Student: The site we are looking at poses a mixed chemical problem. Its helices show a greasy surface, with Val30, Ile33, Phe38, Ile42 and Val45, but acidic Glu31, Glu32 and Asp49 sit close by, along with basic Arg81. A binder has to cover the grease without leaving those charges unanswered. The target is a histidine-containing phosphotransfer protein from Carya illinoinensis, perhaps only one domain of it, and the binder is a 70-residue minibinder.
Target sequence: MDVNSLAQQIASVKKSLFDEQILNDEFSLVEEIFTPYFVETIIIVYFDDSSKYIDIIEQALMEEAPLDLAKLDEFLNLLKRCSRFGAQRLPIEIDKVLECCNANDKEGSKAAFQMVKEEYTTLKDRLDAYIELTHRAQIAGLSKRSSAGGSSTI
Starting binder: QEARRRLIWEEEFINVRGDLVYIYLIEDGDTTYFIVKDDDGDVLFVWETLGDEESVRRRFRYLLRRLEEQ

Here is the predicted structure of the unmutated complex.
């Protein structure tokens, strides 16, 4: 795949991520600060961390015991805070789980957490695709990279 | 909050736009913060992770090396 085709795909995918409000302008700031390799690494570390938090929250919700509010509050807020690289929809859904937990509504908490998992899966699938494209573009253009030009190079 | 926060690492870099930025790695209990500020002191980016100091310091050094690849 050539460099120009990759650049067009990256721009198109990124535009869709913002148009669908999966990402917000915080992600643009991250990309303005850092190289593509660094952005890729942040996202990889995020999904490694957040997958553990998702598992902990789900297990706590599925136990037959009353809600462990301290554990749920800790890990839901941690999941929300680690999403600050630019996730837009996901923190909103996390807040809905927190509201249900604070109301001691176990079935509501489970239902709201299902929406968190759906948004998380969407975010992961979409970012995996975006990062794959940016990774390939970075590899293809490393020796020729200039931030100024970009027409026949990345 | 008392002196529970520890500065693990501090570094300055030139970002992809050519601007000077300052990167801090700060431990606060079981949480470590990766903070980027501009030269006016405004926070540009905050990211947090869990892990012991040794693990986070290894990941942070790895991330810093990635910044040198422009």
């Amino acid at each position: 795949m050539d460099v120009n085709s990759l650049a067009q795909q990256i721009a198109s995918v990124k535009k869709s991520l913002f148009d669908e409000q999966i990402l917000n302008d915080e992600f643009s700031l991250v990309e303005e600060i850092f190289t593509p390799y660094f952005v890729e690494t942040i996202i990889i570390v995020y999904f490694d961390d957040s997958s553990k938090y998702i598992d902990i929250i789900e297990q706590a919700l599925m136990e037959e015991a009353p809600l462990d509010l301290a554990k749920l509050d800790e890990f839901l807020n941690l999941l929300k805070r680690c999403s600050r690289f630019g996730a837009q929809r996901l923190p909103i859904e996390i807040d809905k789980v927190l509201e249900c937990c604070n109301a001691n509504d176990k079935e509501g908490s489970k239902a709201a957490f299902q929406m968190v998992k759906e948004e998380y899966t969407t975010l992961k699938d979409r970012l995996d695709a975006y990062i794959e494209l940016t990774h390939r573009a970075q590899i293809a253009g490393l020796s020729k990279r200039s931030s100024a030009g970009g027409s026949s190079t990345i | 909050q008392e002196a529970r926060r520890r500065l693990i690492w501090e570094e300055e870099f030139i970002n992809v736009r050519g601007d000077l930025v300052y990167i801090y790695l700060i431990e606060d209990g079981d949480t470590t913060y990766f903070i980027v500020k501009d030269d006016d002191g405004d926070v540009l980016f905050v990211w947090e992770t869990l892990g012991d100091e040794e693990s986070v310091r290894r990941r942070f050094r790895y991330l810093l090396r990635r910044l040198e690849e422009q």
How should I read the outcomes?

Tutor: As forecasts. The structures are computed models, and each verdict comes from predicted interface quality, not from a measured affinity. Each round changes the best design so far, and a variant replaces it only if it is predicted to be better.

Student: Round 1 changes glutamine 1 to methionine, valine 36 to isoleucine and tryptophan 47 to tyrosine. What happens?

Tutor: In the starting binder, Gln1 has no steady contact, Val36 on strand 3 touches the target's Ile33 and Phe34, and Trp47 on strand 4 rests on its Val45. The trio is predicted to be strongly beneficial and becomes the best design so far. Ile36 now reaches the target's Phe34 and Phe38, while Tyr47 touches Val45, Tyr46 and Cys82 and hydrogen bonds to Asp49. Tyrosine probably suits this mixed spot because it is both aromatic and polar, but the round cannot divide the credit.

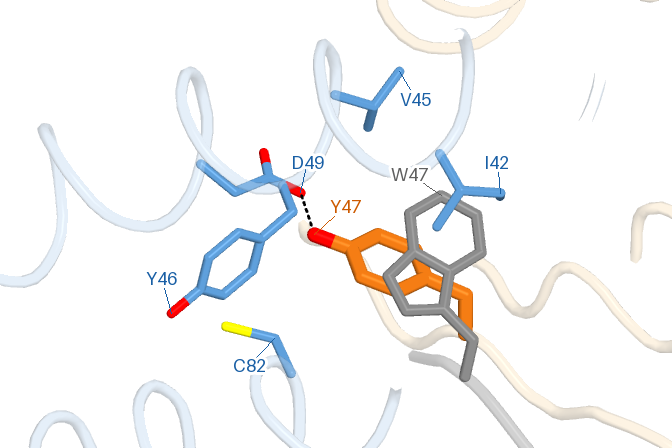
Tryptophan 47 to tyrosine, with the old side chain gray, the new one orange and the target's Ile42, Val45, Tyr46, Asp49 and Cys82 blue. These views use one predicted model apiece and draw its polar contacts as dashes; some don't hold up in repeat predictions, and the text doesn't count them.

Student: Round 2 changes asparagine 15 to alanine, phenylalanine 34 to methionine and phenylalanine 60 to histidine. How does that fare?

Tutor: Asn15, on strand 1, touches the target's Ile33 and hydrogen bonds to its backbone. Phe34 covers Phe38 and Ile42, and Phe60 on the helix covers Ile42 and Val45. Predicted binding is far weaker, so the best design so far stays. The model offers no dependable interface to inspect. One likely cost is that alanine's side chain cannot make Asn15's hydrogen bond, though the other two changes may matter as much.

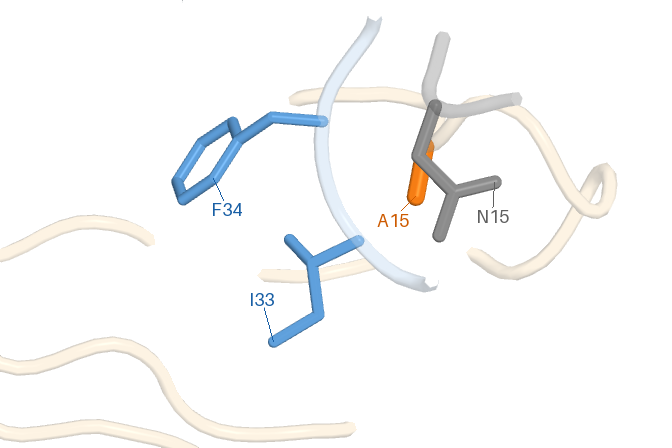
Asparagine 15 to alanine, beside the target's Ile33 and Phe34.

Student: Round 3 changes phenylalanine 34 to methionine, glutamate 48 to lysine and phenylalanine 60 to arginine. What is the forecast?

Tutor: Phe34 and Phe60 have the greasy contacts just described, and Glu48 on strand 4 touches the target's Leu78 and forms a salt bridge with Arg81. The variant is expected to be a much weaker binder and is dropped. Again there is no trustworthy pose. Lysine at 48 would set positive charge against the target's positive Arg81, a plausible part of the loss.

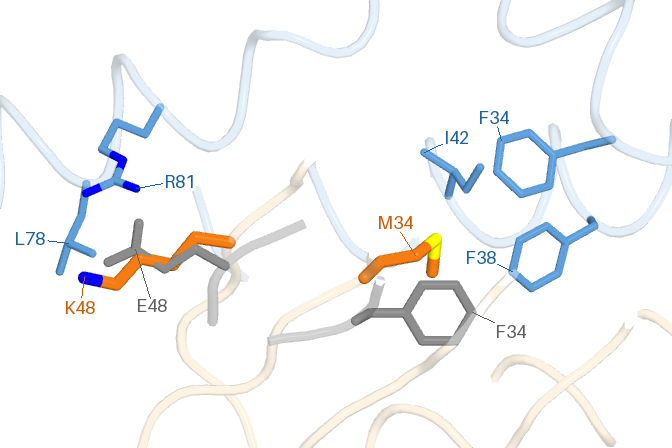
Glutamate 48 to lysine and phenylalanine 34 to methionine, with the target's Phe34, Phe38, Ile42, Leu78 and Arg81.

Student: Round 4 makes a single change, arginine 59 to lysine. What does it do?

Tutor: Arg59, on the helix, forms a salt bridge with the target's Asp49. The change is predicted to be beneficial, by a plain margin, and Lys59 is carried forward. Lysine keeps the salt bridge and also touches Val45. Both side chains are positive, so charge alone does not explain the gain; the added contact may contribute. Because nothing else changed, the credit belongs to this position.

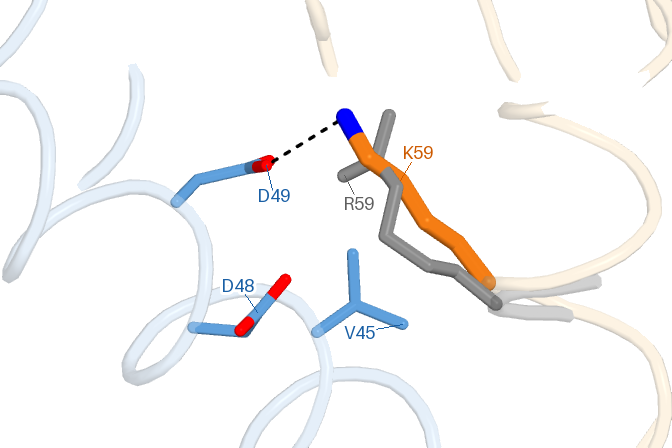
Arginine 59 to lysine, near the target's Val45, Asp48 and Asp49.

Student: Round 5 changes asparagine 15 to alanine, phenylalanine 45 to leucine and tyrosine 62 to asparagine. And the result?

Tutor: Asn15 still hydrogen bonds to the backbone of the target's Ile33 and touches Ile33 and Phe34. Phe45, on strand 4, covers Val30, Ile33, Phe38 and Ile42, while Tyr62 on the helix only grazes Tyr37 and Thr41. The set is predicted to be strongly deleterious, and the best design so far is unchanged. No reliable contacts remain to compare. Leucine is smaller than phenylalanine and may cover less of that broad greasy patch.

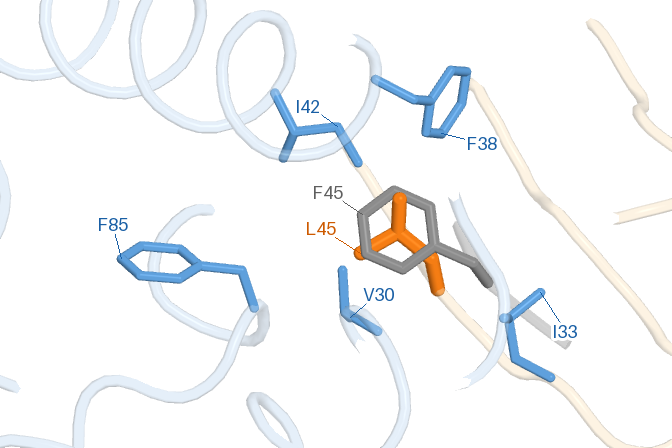
Phenylalanine 45 to leucine, with the target's Val30, Ile33, Phe38, Ile42 and Phe85.

Student: Round 6 changes leucine 44 to alanine, tyrosine 47 to alanine and lysine 59 to arginine. What follows?

Tutor: Leu44, on strand 4, touches the target's Ile33. Tyr47 has its contacts with Val45, Tyr46 and Cys82 and its hydrogen bond to Asp49, and Lys59 has Val45 and the Asp49 salt bridge. This version is predicted to bind far more weakly, and it is set aside. The interface cannot be read with confidence. Alanine at 47 gives up both the ring and the polar group, which probably hurts.

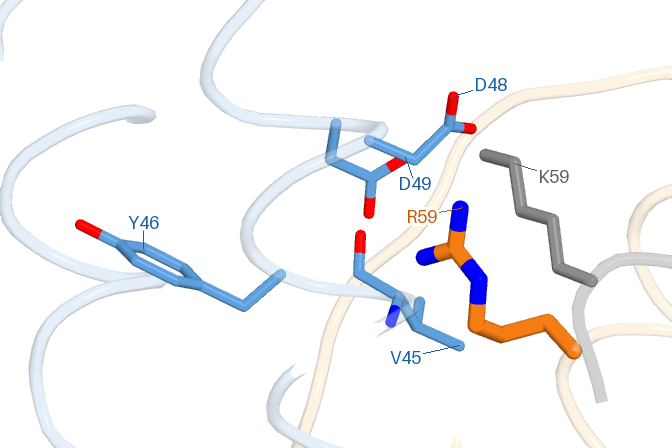
Lysine 59 to arginine, the variant laid onto the earlier pose, with the target's Val45, Tyr46, Asp48 and Asp49.

Student: Round 7 changes arginine 17 to threonine, isoleucine 36 to arginine and lysine 59 to glutamate. How does it come out?

Tutor: Arg17, in a loop, forms a salt bridge with the target's Glu32. Ile36 nestles against Ile33, Phe34 and Phe38, and Lys59 pairs with Asp49. Predicted binding is much weaker, so nothing is kept. The model settles on no clear pose. Glutamate at 59 would face a target residue of its own charge, one likely problem among three changes.

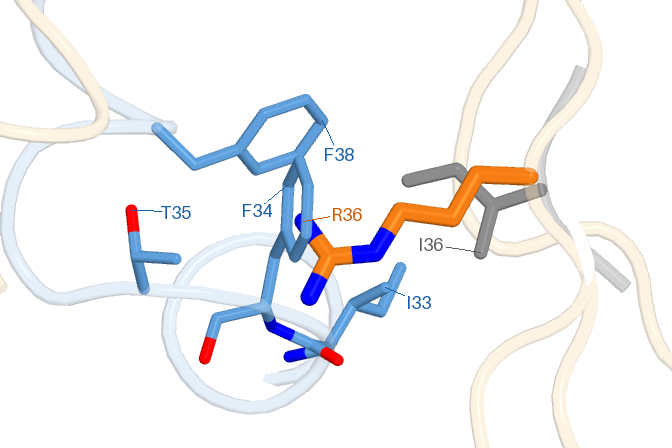
Isoleucine 36 to arginine, the variant laid onto the earlier pose, with the target's Ile33, Phe34, Thr35 and Phe38.

Student: Round 8 changes valine 16 to isoleucine, phenylalanine 60 to tyrosine and arginine 66 to methionine. Any effect?

Tutor: Val16, in a loop, touches the target's Glu32 and Thr35 and shares a backbone hydrogen bond with Phe34. Phe60 touches Val45, and Arg66 touches Tyr37. The combination is predicted to be neutral, so the best design so far stands. Ile16 keeps Glu32, Tyr60 keeps Val45, and Met66 touches Thr35 and Tyr37. Lys59 now lies near the target's Lys52, a like charge. Largely preserved contacts fit the flat result.

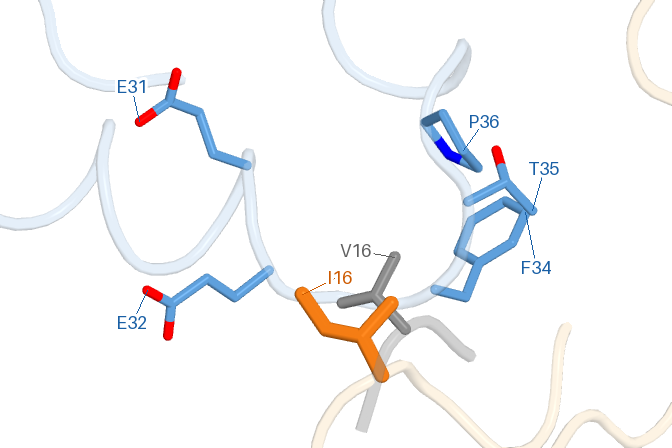
Valine 16 to isoleucine, with the target's Glu31, Glu32, Phe34, Thr35 and Pro36.

Student: Round 9 changes arginine 17 to proline, leucine 44 to phenylalanine and tyrosine 62 to methionine. What is predicted?

Tutor: Arg17 holds the target's Glu32 by a salt bridge, Leu44 touches Ile33, and Tyr62 makes only light contact with Tyr37 and Thr41. The variant is expected to be a far weaker binder and goes no further. No pose is firm enough to interpret. Proline has no charge to offer Glu32, which may be part of the cost.

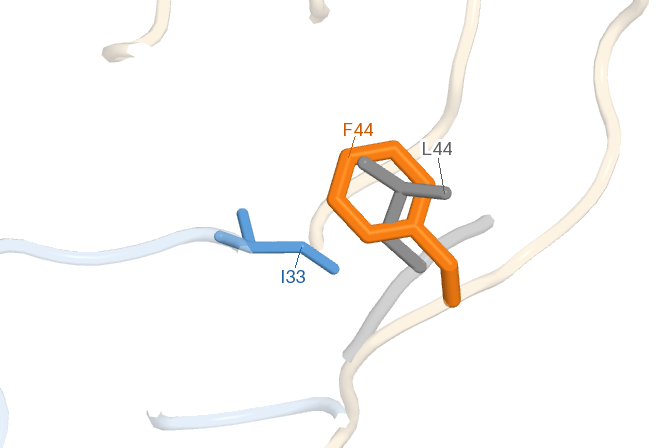
Leucine 44 to phenylalanine, beside the target's Ile33.

Student: Round 10 changes leucine 44 to phenylalanine, phenylalanine 60 to methionine and leucine 63 to asparagine. How does this one do?

Tutor: Leu44 touches the target's Ile33, Phe60 touches Val45, and Leu63 on the helix sits against Phe34, Phe38 and Thr41. It is predicted to be strongly deleterious, leaving the best design so far in place. The new interface is unresolved. Asparagine is polar, so it is probably a poor match for the two phenylalanines.

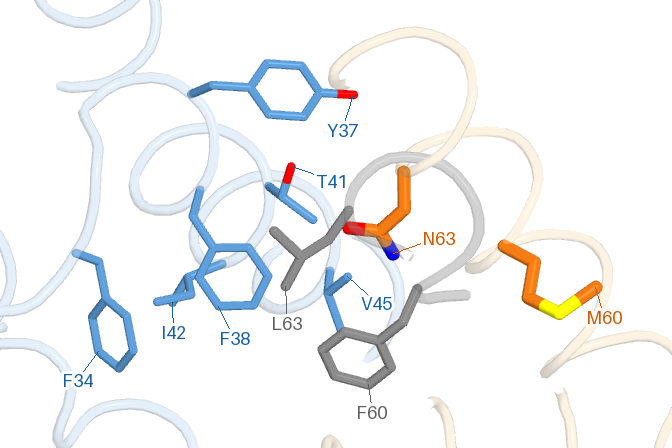
Leucine 63 to asparagine and phenylalanine 60 to methionine, with the target's Phe34, Tyr37, Phe38, Thr41, Ile42 and Val45.

Student: Round 11 changes phenylalanine 13 to methionine, valine 16 to lysine and leucine 67 to glutamine. Where does that lead?

Tutor: Phe13, on strand 1, touches the target's Phe34 and Thr35. Val16 has Glu32, Thr35 and its backbone bond to Phe34, while Leu67 touches Phe34. Predicted binding is far stronger, and all three changes are carried forward. Met13 now meets Ser152 and Ile154. Lys16 hydrogen bonds to the backbone of Glu31, touches Glu32, Phe34 and Thr35, and shares a backbone bond with Ile33. Gln67 has no steady contact. Elsewhere, Ile14 gains a backbone bond with Ile154, and Ile23 touches Ile154 too. Lysine's positive charge plausibly suits this acidic edge, but the gain belongs to the set.

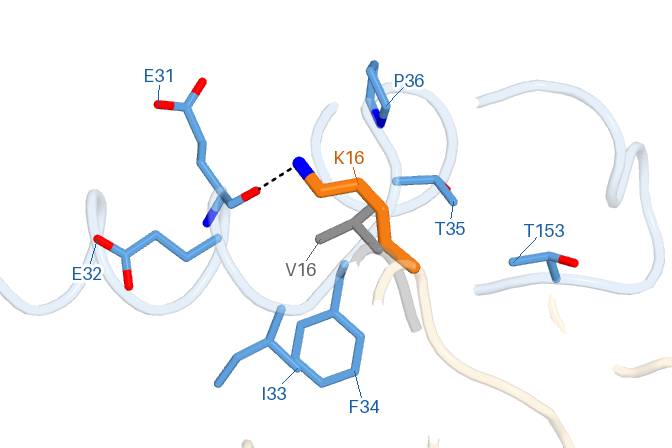
Valine 16 to lysine, with the target's Glu31, Glu32, Ile33, Phe34, Thr35, Pro36 and Thr153.

Student: Round 12 changes threonine 49 to serine, lysine 59 to arginine and leucine 63 to methionine. What now?

Tutor: Thr49, on strand 4, hydrogen bonds to the target's Asp49. Lys59 touches Val45 and pairs with Asp49, and Leu63 covers Tyr37, Phe38 and Thr41. The variant is predicted to bind much more weakly and is not adopted. Ser49 keeps its hydrogen bond, Arg59 pairs with Asp48 instead, and Met63 loses Phe38, as does Phe45. Those shifts are modest, and they don't fully explain so large a drop.

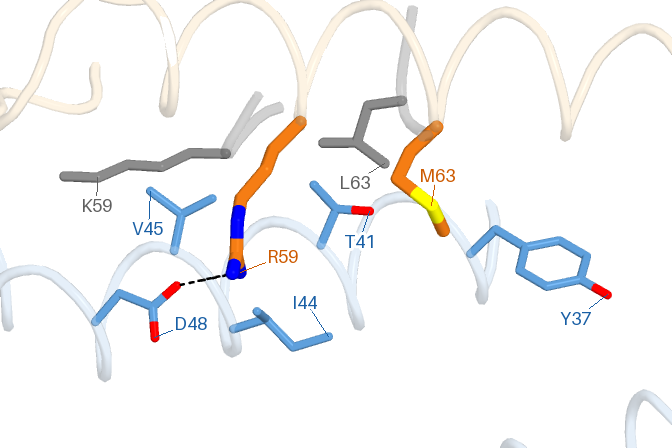
Leucine 63 to methionine and lysine 59 to arginine, the old binder laid onto the new pose, with the target's Tyr37, Thr41, Ile44, Val45 and Asp48.

Student: Round 13 changes alanine 3 to proline, leucine 50 to methionine and lysine 59 to arginine. What is the verdict?

Tutor: Ala3 has no steady contact, Leu50 on strand 4 touches the target's Tyr53 and Leu78, and Lys59 has Val45 and Asp49. The set is predicted to be deleterious, plainly but not drastically, and the best design so far remains. Met50 makes only faint contact with Tyr53, Phe75 and Leu78. Arg59 pairs with both Asp48 and Asp49 but loses Val45. The thinner greasy contact may explain some of the loss.

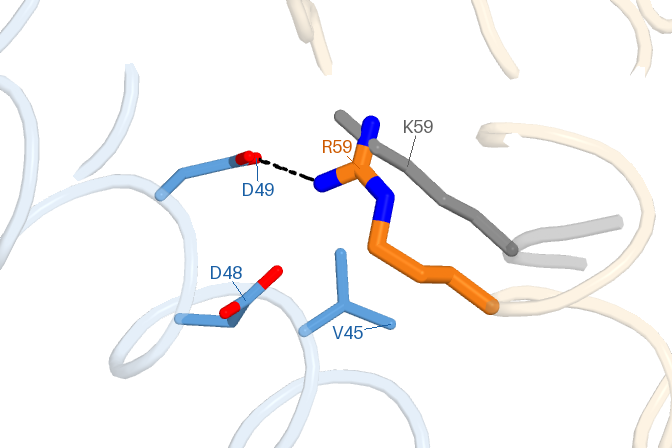
Lysine 59 to arginine, with the target's Val45, Asp48 and Asp49.

Student: Round 14 changes lysine 37 to leucine, threonine 49 to serine and leucine 63 to methionine. How does it rank?

Tutor: Lys37, on strand 3, has no steady contact. Thr49 bonds to the target's Asp49, and Leu63 covers Tyr37, Phe38 and Thr41. It is expected to be a much weaker binder, so it is discarded. Leu37 still touches nothing steadily, Ser49 keeps its bond, and Met63 swaps Tyr37 and Thr41 for Ile154 while holding Phe38. Phe60 even gains Phe38 and Thr41. The contacts do not account for the size of this drop.

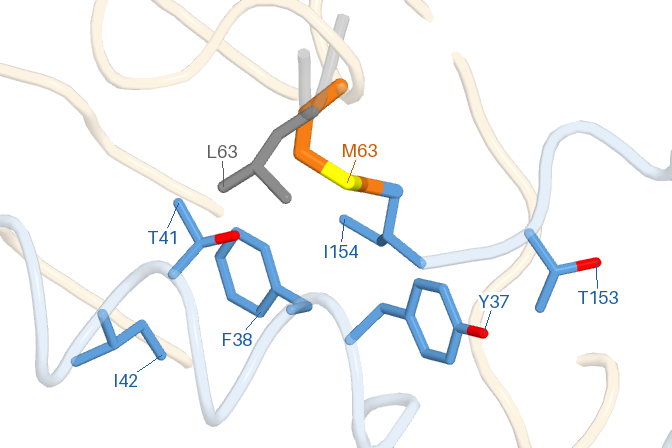
Leucine 63 to methionine, with the target's Tyr37, Phe38, Thr41, Ile42, Thr153 and Ile154.

Student: Round 15 changes isoleucine 14 to methionine, arginine 17 to tyrosine and lysine 59 to glycine. What happens here?

Tutor: Ile14, on strand 1, shares a backbone hydrogen bond with the target's Ile154. Arg17 pairs with Glu32, and Lys59 with Asp49. Predicted binding is far weaker, and the best design so far holds. There is no dependable pose. Tyrosine and glycine both lack a positive charge, so two salt bridges would be lost together, a likely contributor.

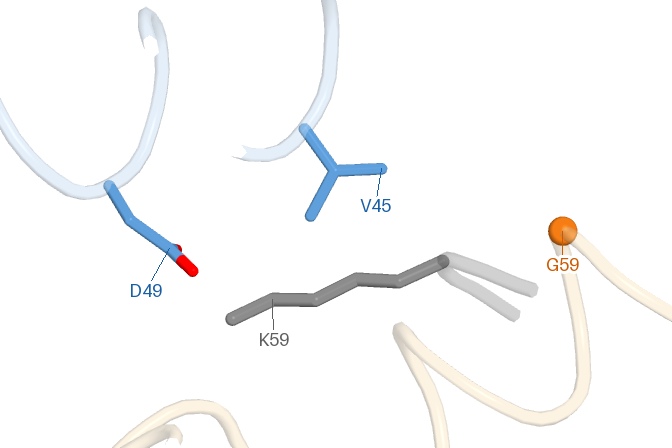
Lysine 59 to glycine, the variant laid onto the earlier pose, with the target's Val45 and Asp49.

Student: Round 16 changes lysine 16 to phenylalanine, phenylalanine 34 to leucine and leucine 44 to methionine. What is the outcome?

Tutor: Lys16 hydrogen bonds to the backbone of the target's Glu31 and touches Glu32, Phe34 and Thr35. Phe34 touches Phe38, and Leu44 touches Ile33. The variant is predicted to bind more weakly, by a plain margin, and is not kept. Phe16 retains the backbone bond with Ile33 and touches Phe34, Thr35 and Pro36, but not the glutamates. Leu34 and Met44 keep their old partners, while Met13 and Ile14 lose theirs at the tail of the target. An uncharged ring probably answers the acidic edge less well.

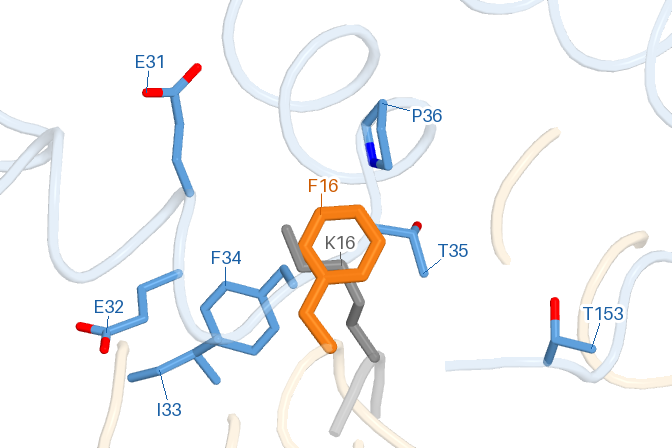
Lysine 16 to phenylalanine, with the target's Glu31, Glu32, Ile33, Phe34, Thr35, Pro36 and Thr153.

Student: Round 17 changes isoleucine 23 to leucine, threonine 49 to asparagine and leucine 50 to phenylalanine. What do the predictions say?

Tutor: Ile23, on strand 2, touches the target's Ile154. Thr49 bonds to Asp49, and Leu50 touches Tyr53 and Leu78. The trio is predicted to be strongly deleterious and is rejected. No new contacts can be trusted. Phenylalanine is bulkier than leucine and may fit poorly at 50, but the round cannot single it out.

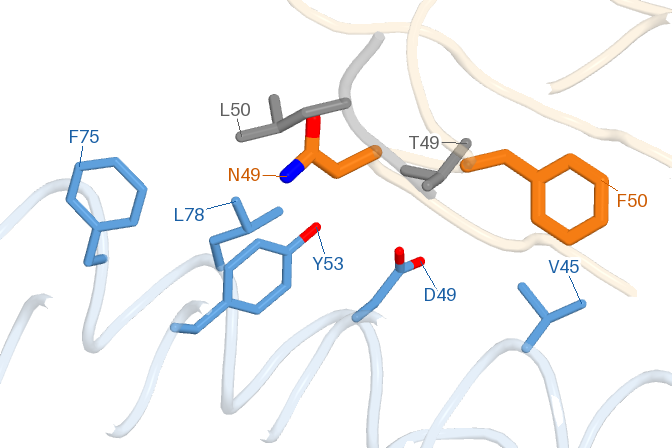
Leucine 50 to phenylalanine and threonine 49 to asparagine, the variant laid onto the earlier pose, with the target's Val45, Asp49, Tyr53, Phe75 and Leu78.

Student: Round 18 changes lysine 16 to arginine, arginine 17 to glutamine and lysine 59 to phenylalanine. How does it turn out?

Tutor: Lys16 has its contacts along the target's Glu31 to Thr35, Arg17 its salt bridge with Glu32, and Lys59 its salt bridge with Asp49. The variant is predicted to bind far more weakly, and the best design so far is retained. The pose is uncertain. Arg16 keeps its charge, but Gln17 and Phe59 do not, so losing two charge pairs is the simpler suspicion.

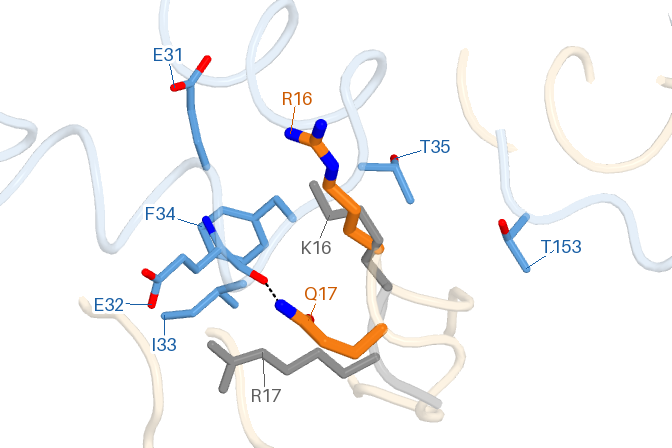
Lysine 16 to arginine and arginine 17 to glutamine, with the target's Glu31, Glu32, Ile33, Phe34, Thr35 and Thr153.

Student: Round 19 changes valine 21 to tryptophan, tyrosine 47 to methionine and leucine 50 to tryptophan. What is the result?

Tutor: Val21, on strand 2, touches the target's Ile154. Tyr47 has its contacts around Val45 and its hydrogen bond to Asp49, and Leu50 touches Tyr53 and Leu78. This is expected to be a much weaker binder and is turned down. The model gives no clear interface. Methionine cannot replace tyrosine's polar group, and the two large tryptophans may crowd their sites.

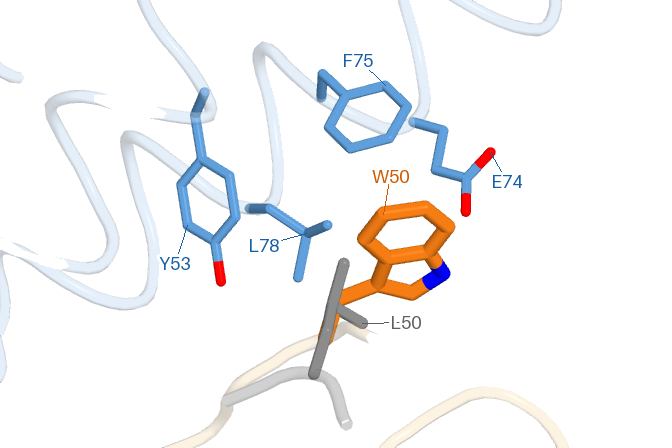
Leucine 50 to tryptophan, with the target's Tyr53, Glu74, Phe75 and Leu78.

Student: That is the last round. Which design is the overall best?

Tutor: The one from round 11, which is predicted to be a far stronger binder than the start. It carries Met1, Met13, Lys16, Ile36, Tyr47, Lys59 and Gln67.
Final binder: MEARRRLIWEEEMINKRGDLVYIYLIEDGDTTYFIIKDDDGDVLFVYETLGDEESVRRKFRYLLRRQEEQ

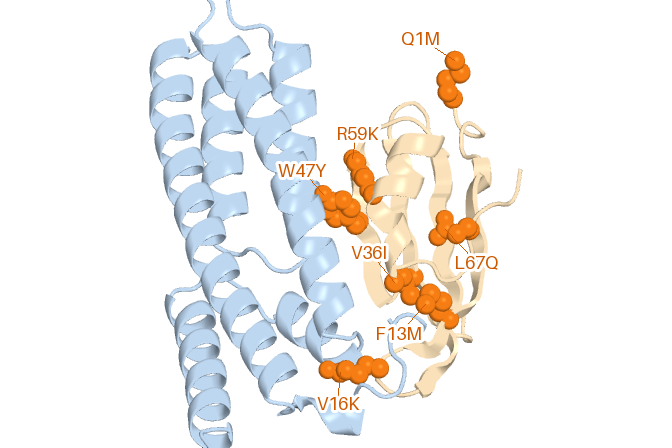
The whole final complex, target pale blue and binder pale orange, with the side chains that differ from the start as orange spheres.

Student: So what does this target want from a binder?

Tutor: The predictions favor a greasy core with charges placed around it. Phe34, Ile36, Leu44, Phe45, Phe60 and Leu63 cover the target's helices, and greasy side chains are the safe choice there. Polar or charged replacements at 36, 60 and 63 appear only in failing sets, though tyrosine at 60 is tolerated. Leu50 suits Tyr53 and Leu78; methionine, phenylalanine and tryptophan there all come with losses.

Around that core, the charges should be opposite to the target's: Arg17 for Glu32, Glu48 for Arg81 and Lys59 for Asp49. Lysine at 59 is the one gain isolated by a single change, and every set that returns it to arginine does worse. Lys16 suits the Glu31 and Glu32 edge, and its replacements by phenylalanine and arginine both fall in losing sets. Tyr47 and Thr49 supply hydrogen bonds to Asp49, and Asn15 is best left alone. Met13, Ile14, Val21 and Ile23 reach the target's tail near Ile154.

What to avoid is reversed charge at 48 or 59, lost charge at 17, and alanine or methionine at 47. Most of these warnings come from changes made together, so treat them as leanings until single changes test them.